# Reading the interface between a nanobody and an HNH endonuclease

Target, an HNH endonuclease from Actinomycetes (possibly a single domain of it): MNKRFCCESCQVCFNQELRRARKRGLPSQRINRAEVFARDNYTCHICLKSIEDKPVVDHLIPLALKDSPGHVWENVAAAHAYCNGSKGARVRPEDYDLYIRLSLGGSVCA

Starting nanobody (VHH): DVQLVESGGGLVQPGGSLRLSCAASESIFRFYPMAWYRQGPGEQRELVAVIFGNGITYYADSVKGRFTISRDNAKNMVYLLMSNLRPEDTAVYYCNRLSSGPWGQGTQVTVSS

Modelled complex:
């Protein structure tokens, strides 16, 4: 288990995202944080640089947006905490592009 | 059981128009982005257009400006309006959520003079 950058509060927060998606009636899957980081080769999808400490998982299309695809594998990606905070609840054109790439078996790097 | 039913294909002259329809079961495609794909003779299946649940769309460069994807979430229907059709648009067109299989039988579009 790769826990060097994850704390219990991060896991609790991520588990709550699944619950939030279910409460909104959105698609939801149980997702392992470590598997997301490994898929993304610890690369931040926002700035496209390596994440060396304390990665977070970002929803590409936030759960708060109407008709979000929800808490699913194709709608999550690795990010720096700072980059995720700067993005906030916004959706960029690149986030839709990444969703499409992940759905087709592609990767974070463009 | 997963059901995807494409329809609306046919033979059309260059410059013509067709409207494809896709009926999908709610359990597969509710809230999911939906897509049209096509496969020409001897070619790999390629992504043509995507529509997200919130209405945001994306198109392959080869069809941008000519094709319009739309969806009716209440009816679990997806549409592809194809205008100014060209011979290279000849293919079997498939509807699916934005992922791999399962696939329907598709609907044949043939653009020929």
């Amino acid at each position: 288990m790769n826990k060097r950058f994850c704390c219990e509060s991060c896991q609790v927060c991520f588990n709550q995202e699944l619950r939030r998606a279910r409460k909104r009636g959105l698609p939801s899957q149980r997702i392992n944080r470590a598997e997301v980081f490994a898929r993304d080769n610890y690369t931040c999808h926002i700035c496209l640089k390596s994440i060396e400490d304390k990665p977070v998982v970002d929803h590409l299309i936030p759960l708060a947006l109407k008709d979000s695809p929800g808490h699913v594998w194709e709608n999550v990606a690795a990010a720096h905490a700072y980059c995720n905070g700067s993005k906030g609840a916004r959706v960029r054109p690149e986030d839709y592009d990444l969703y499409i790439r992940l759905s087709l078996g592609g990767s974070v790097c463009a | 059981d997963v059901q995807l039913v494409e329809s609306g294909g046919g033979l059309v002259q260059p410059g013509g128009s067709l409207r494809l329809s896709c009926a999908a079961s709610e359990s597969i495609f509710r809230f999911y982005p939906m897509a049209w794909y096509r496969q020409g003779p001897g070619e790999q299946r390629e992504l043509v257009a995507v529509i997200f649940g919130n209405g945001i769309t994306y198109y392959a460069d080869s069809v941008k400006g000519r094709f319009t994807i739309s969806r009716d979430n209440a009816k679990n229907m997806v549409y592809l309006l194809m205008s100014n059709l060209r011979p290279e648009d000849t293919a079997v067109y498939y509807c699916n959520r934005l992922s791999s299989g399962p696939w329907g039988q598709g609907t044949q579009v043939t653009v020929s003079s």

Residues are numbered sequentially along each chain, not by an antibody scheme. All structures and binding outcomes here are in silico predictions, not measurements.

The target site combined a helical face (P93, Y96, D97, Y99, I100, S103, L104) with loop residues (G25, P27, I61, K66, D67, S68, P69). The starting nanobody reached the loops with CDR1 residues 31 to 33, and met the helical face mainly with CDR2 and with L98 of CDR3. Each design was made from, and compared with, the best so far, called the parent sequence.

## 1. Y58L

Scoring Y58L suggested much poorer binding. In CDR2, Y58 had rested against target I100, but the variant could not be placed on the target with confidence. Leucine is shorter and has no polar tip, so reach or polarity may have mattered here. The parent sequence was kept.

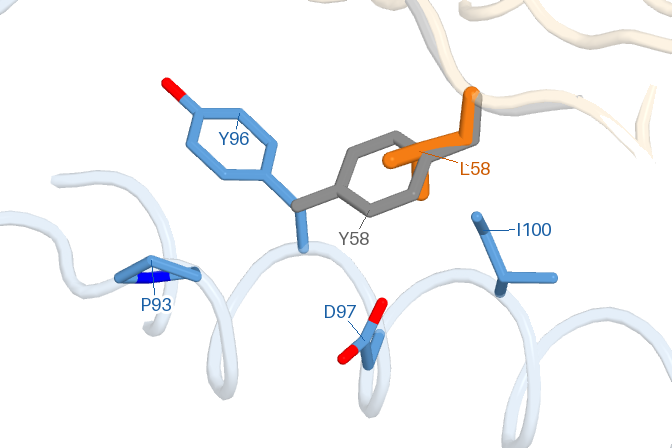
Y58L, overlaid on the earlier pose near target P93, Y96, D97 and I100, with the old side chain gray, the new one orange and target residues blue. Each close-up shows one of several predicted models, with close polar atoms joined by dashes; some don't hold up in repeat predictions, and the text doesn't count them.

## 2. N54M, L98I and S99T

Note on N54M, L98I and S99T: predicted binding went down sharply. In CDR2, N54 had hydrogen-bonded to target Y96. In CDR3, L98 had lain against target Y99, I100 and S103, while the binder's S99 only grazed S103. No reliable pose emerged, and the loss could not be assigned to one mutation.

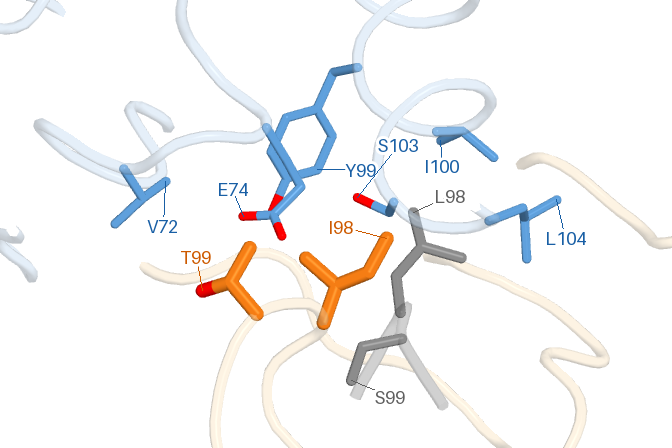
L98I and S99T near target Y99, I100, S103 and L104.

## 3. Y32T, F52L and I56W

The predicted affinity of the Y32T, F52L, I56W variant decreased greatly, and its pose was uncertain. Y32 had touched target P27, I56 had touched Y96, and F52 had nestled among I61, Y96, Y99 and I100. Removing two aromatic rings while adding a bulky indole plausibly spoiled the fit, though the effects were inseparable.

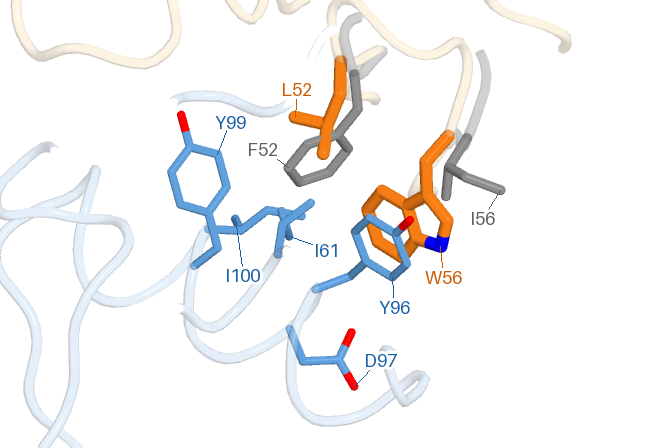
F52L and I56W near target I61, Y96, Y99 and I100.

## 4. R30S

Scoring R30S suggested essentially unchanged binding. In CDR1, R30 had made no lasting contact, whereas serine hydrogen-bonded to target D67. A bond at the edge of an interface may gain little over bonding to water. The mutation was not retained.

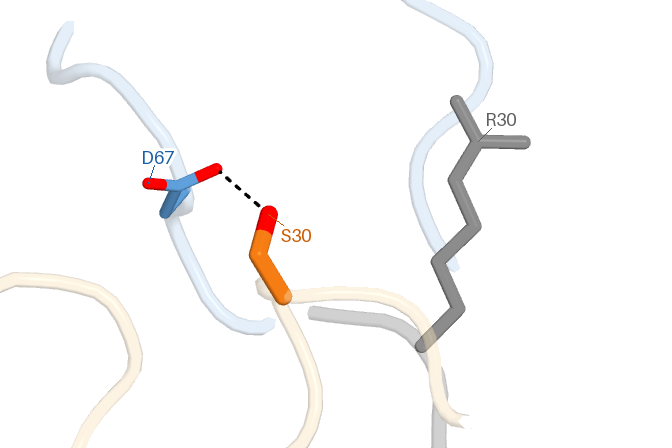
R30S beside target D67, with the old binder overlaid on the new pose.

## 5. N54I

Note on N54I: predicted binding went down. The hydrogen bond to target Y96 gave way to packing against D67 and Y96. A branched hydrocarbon was probably a poor neighbor for the aspartate and may have crowded its loop.

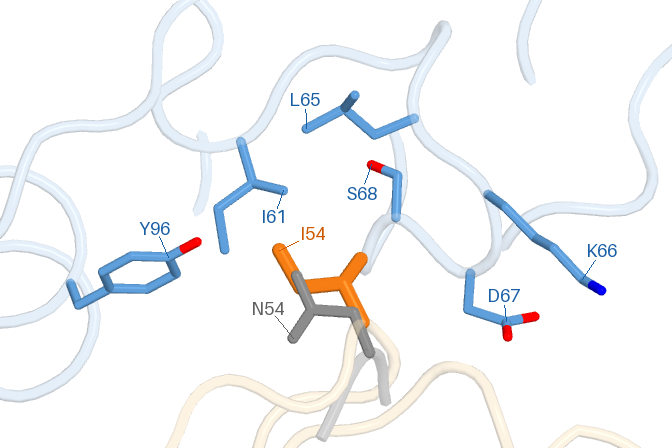
N54I near target K66, D67, S68 and Y96.

## 6. Y32F, P33L and F52D

The Y32F, P33L, F52D variant's predicted affinity decreased, and the nanobody shifted on the target. Residue 32 moved from target P27 to Y96, residue 33 exchanged P69 for I100 while keeping Y99, and D52 held none of the phenylalanine's contacts. Binder L47 gained target L104, but N54 and I56 lost Y96, and F31 lost L26. Putting a charge at a hydrophobic center was a likely cause, though it was not tested alone.

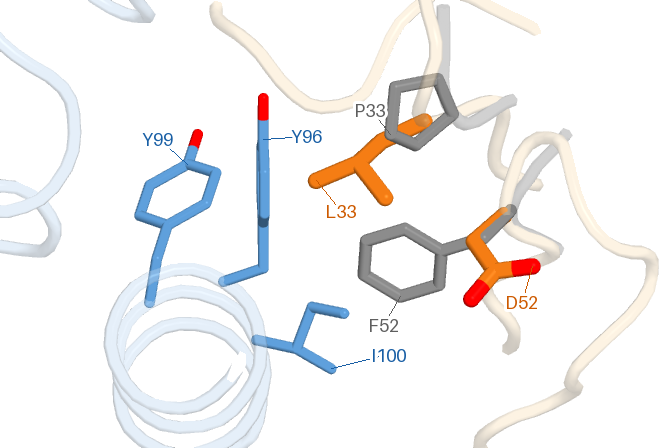
P33L and F52D near target Y96, Y99 and I100, with the old binder overlaid on the new pose.

## 7. I56F

Scoring I56F suggested better binding. This CDR2 position packed against target Y96 both before and after, so the gain presumably came from the quality of that contact: a flat ring can cover more of a tyrosine than isoleucine can. This design became the parent sequence.

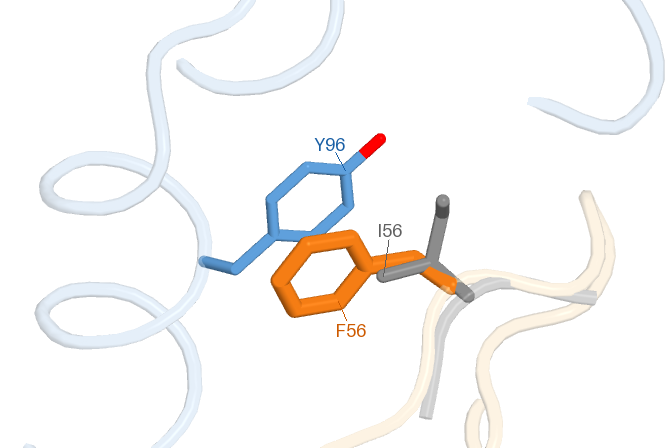
I56F beside target Y96.

## 8. Y58R

Note on Y58R: predicted binding went up. Arginine preserved the tyrosine's contact with target I100 and added a salt bridge to D97. Its hydrocarbon stem and charged tip apparently suited this pairing of a nonpolar and an acidic residue, which leucine in design 1 could not have matched. Y58R joined I56F in the parent sequence.

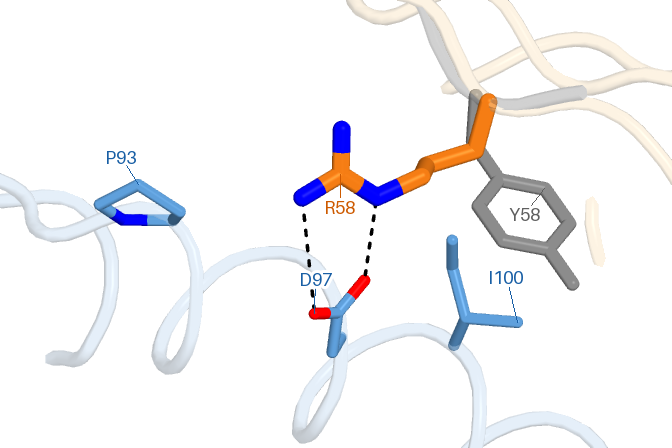
Y58R near target P93, D97 and I100.

## 9. F52I

The F52I variant's predicted affinity decreased. Isoleucine still met target Y96, Y99 and I100 but no longer reached I61. Elsewhere, binder Y32 lost target P27, and L98 traded target Y99 for L104. Hydrophobicity alone seemed insufficient, with the larger ring needed to fill the space and seat the other loops.

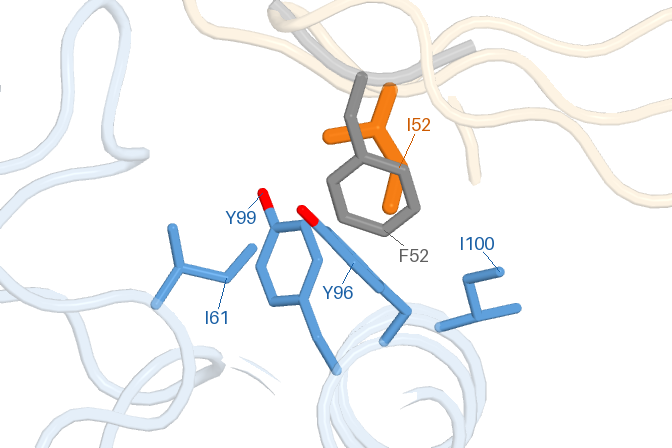
F52I among target I61, Y96, Y99 and I100.

## 10. R30Q

Scoring R30Q suggested little change in binding. Arginine and glutamine each merely brushed target D67, so the positive charge appeared to contribute little. The parent sequence kept R30.

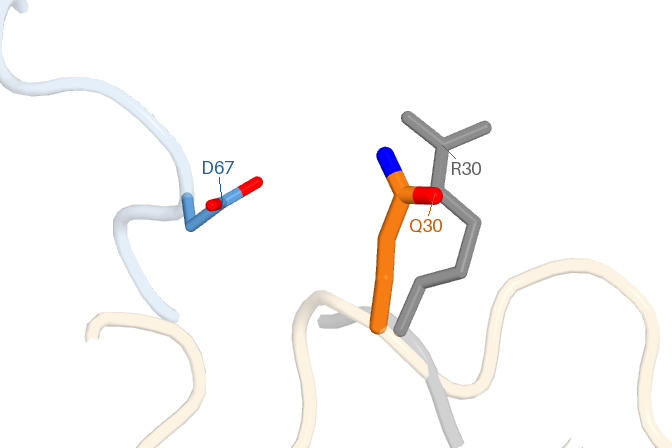
R30Q beside target D67.

## 11. Y32F

Note on Y32F: predicted binding stayed put. Both rings lay against target P27, implying that the hydroxyl was dispensable and that this mutation was unlikely to explain design 6. Y32 remained in the parent sequence.

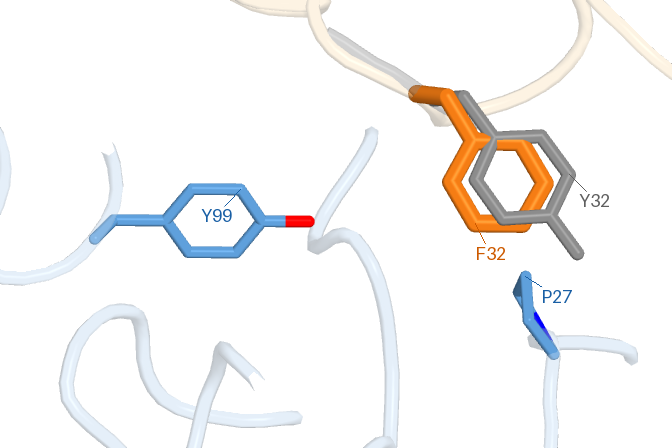
Y32F near target P27 and Y99.

## 12. F31L, G53A and N54G

The F31L, G53A, N54G variant's predicted affinity increased. In CDR1, L31 kept target P27 but let go of L26. In CDR2, A53 lightly touched K66 as well as D67. G54 gave up the hydrogen bond to Y96, and its backbone instead bonded to the backbone of K66 and to D67. The backbones of binder G55 and F56 also bonded to D67, and F52 packed against it.

Glycine may have let CDR2 approach the target loop and offer several backbone amides to the aspartate, although no mutation was isolated. All three entered the parent sequence.

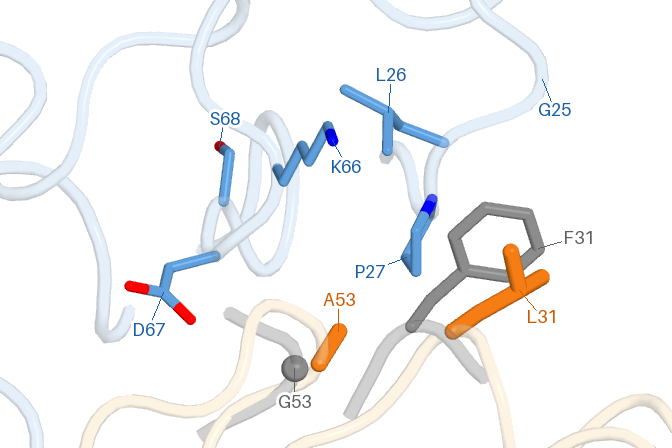
F31L and G53A near target L26, P27, K66 and D67.

## 13. A53K, G54R and R58S

Scoring A53K, G54R and R58S together suggested far poorer binding, with no dependable pose. Two long, positive side chains replaced small residues next to target K66 and D67, while serine could not reproduce R58's salt bridge to D97. Crowding, repulsion from K66 and the lost charge pair could each have contributed.

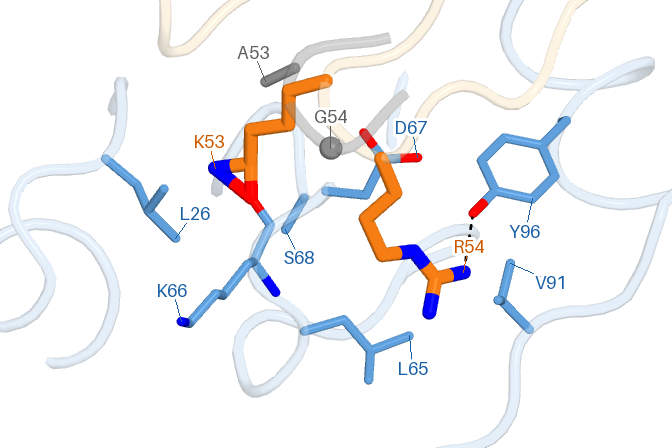
A53K and G54R near target K66, D67, S68 and Y96.

## 14. G54R

Note on G54R alone: predicted binding went down steeply. Arginine packed against target K66 and D67 and kept a backbone bond to D67, but the backbone pairing with K66 disappeared. A new hydrogen bond from binder R58 to the backbone of target P93 did not compensate. Close approach apparently mattered more than a positive charge near D67, and this mutation might have been enough to account for design 13.

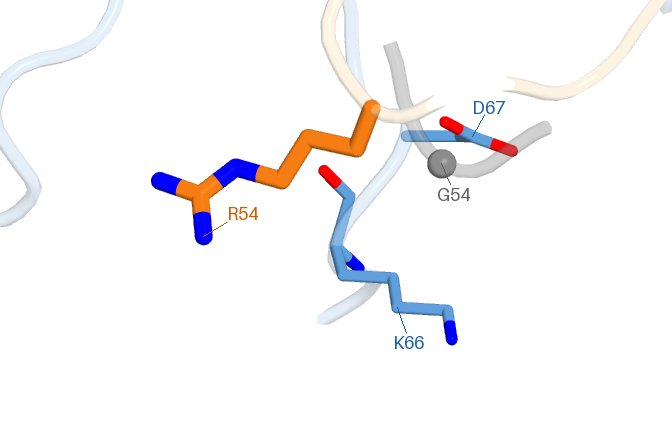
G54R beside target K66 and D67.

## 15. P33D

The P33D variant's predicted affinity decreased greatly. The CDR1 proline had packed against target P69 and Y99, whereas aspartate only hydrogen-bonded to Y99. Binder L31 and Y32 both lost target P27, and F52 lost I61, although L98 gained L104. A carboxylate was probably costly in this nonpolar spot, and proline's rigidity may have held CDR1 in place.

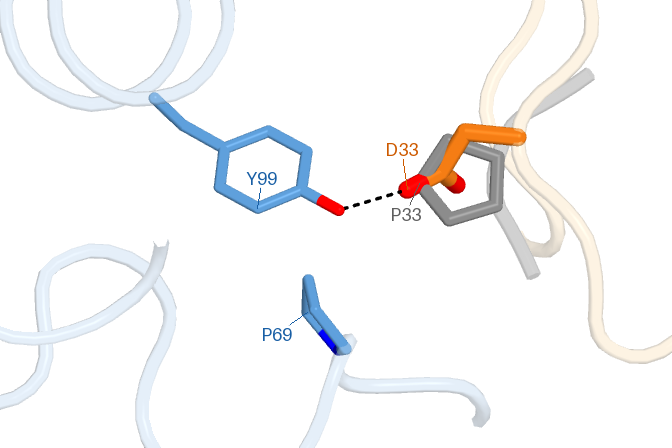
P33D near target P69 and Y99.

## 16. L98I

Scoring L98I suggested much the same binding. Either isomer packed against target Y99, I100 and S103, so this CDR3 position seemed tolerant of branching. That cast suspicion on the other mutations in design 2, although its parent sequence differed. L98 was kept.

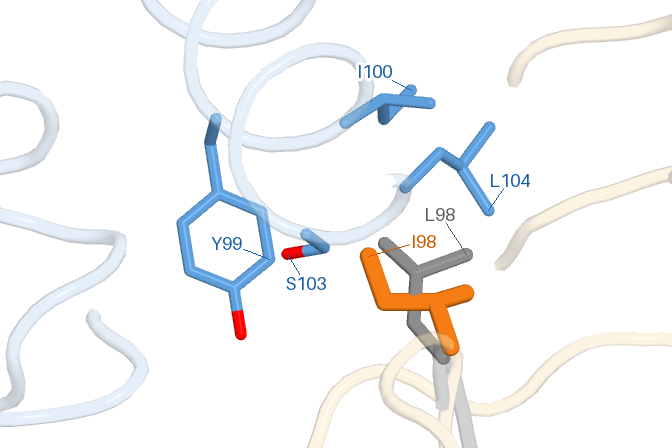
L98I near target Y99, I100, S103 and L104.

## 17. F56Y

Note on F56Y: predicted binding held steady. Tyrosine preserved both the packing on target Y96 and the backbone bond to D67, and its hydroxyl found no new partner. F56 stayed.

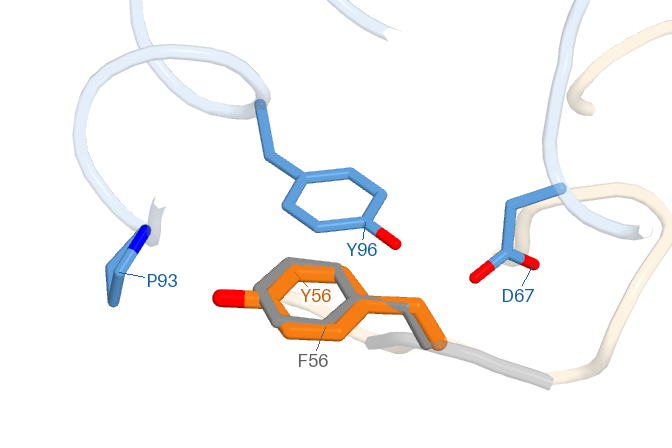
F56Y near target D67, P93 and Y96.

## 18. G54S, F56K and R58K

The G54S, F56K, R58K variant's predicted affinity decreased greatly, and no trustworthy pose was found. CDR2 lost the glycine beside target K66 and D67, the ring on Y96, and the arginine spanning D97 and I100. Lysine kept the charge at 58, but whether it could replace arginine alone remained unknown.

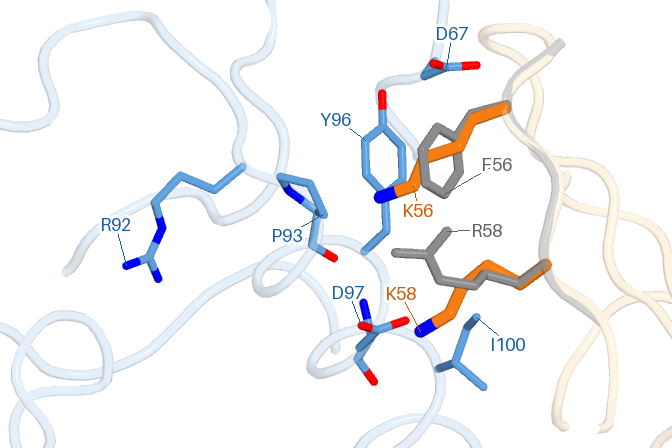
F56K and R58K, overlaid on the earlier pose near target D67, Y96, D97 and I100.

## What this target wants from a binder

Design 12 was the best overall, carrying F31L, G53A, N54G, I56F and Y58R. It had a confidently modelled interface and far better predicted binding than the start.

Final nanobody: DVQLVESGGGLVQPGGSLRLSCAASESIFRLYPMAWYRQGPGEQRELVAVIFAGGFTRYADSVKGRFTISRDNAKNMVYLLMSNLRPEDTAVYYCNRLSSGPWGQGTQVTVSS

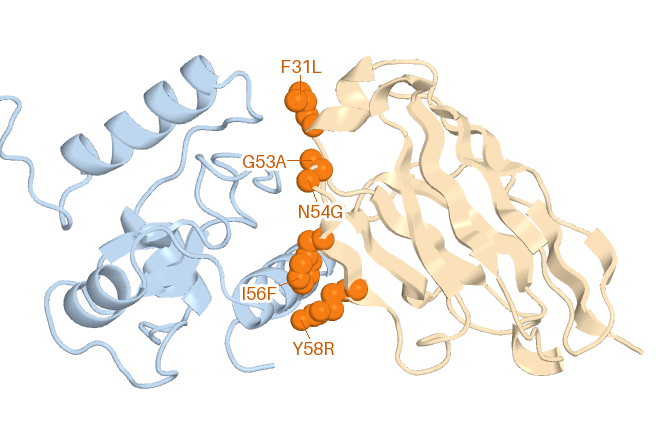
The final complex, with the target pale blue, the binder pale orange and side chains that differ from the start as orange spheres.

The predictions favored an interface carried by CDR2. They preferred phenylalanine at binder position 52, among target I61, Y96, Y99 and I100, and phenylalanine or tyrosine at 56, against Y96. Arginine at 58 served both D97 and I100. Glycine at 54, gained alongside L31 and A53, went with backbone hydrogen bonds to target K66 and D67.

Around this core, the predictions favored proline at binder position 33, against target P69 and Y99. They accepted either phenylalanine or tyrosine at 32, on P27, and leucine or isoleucine at 98, on the helical face. Binder V50 and framework L47 added nonpolar contacts with target I100 and L104 but were never varied, while position 30 tolerated both polar replacements.

The predictions argued against bulky side chains at 54, a smaller residue at 52, leucine at 58 and aspartate at 33. A new hydrogen bond did not by itself improve modelled binding, and it was a poor trade when hydrophobic packing was lost.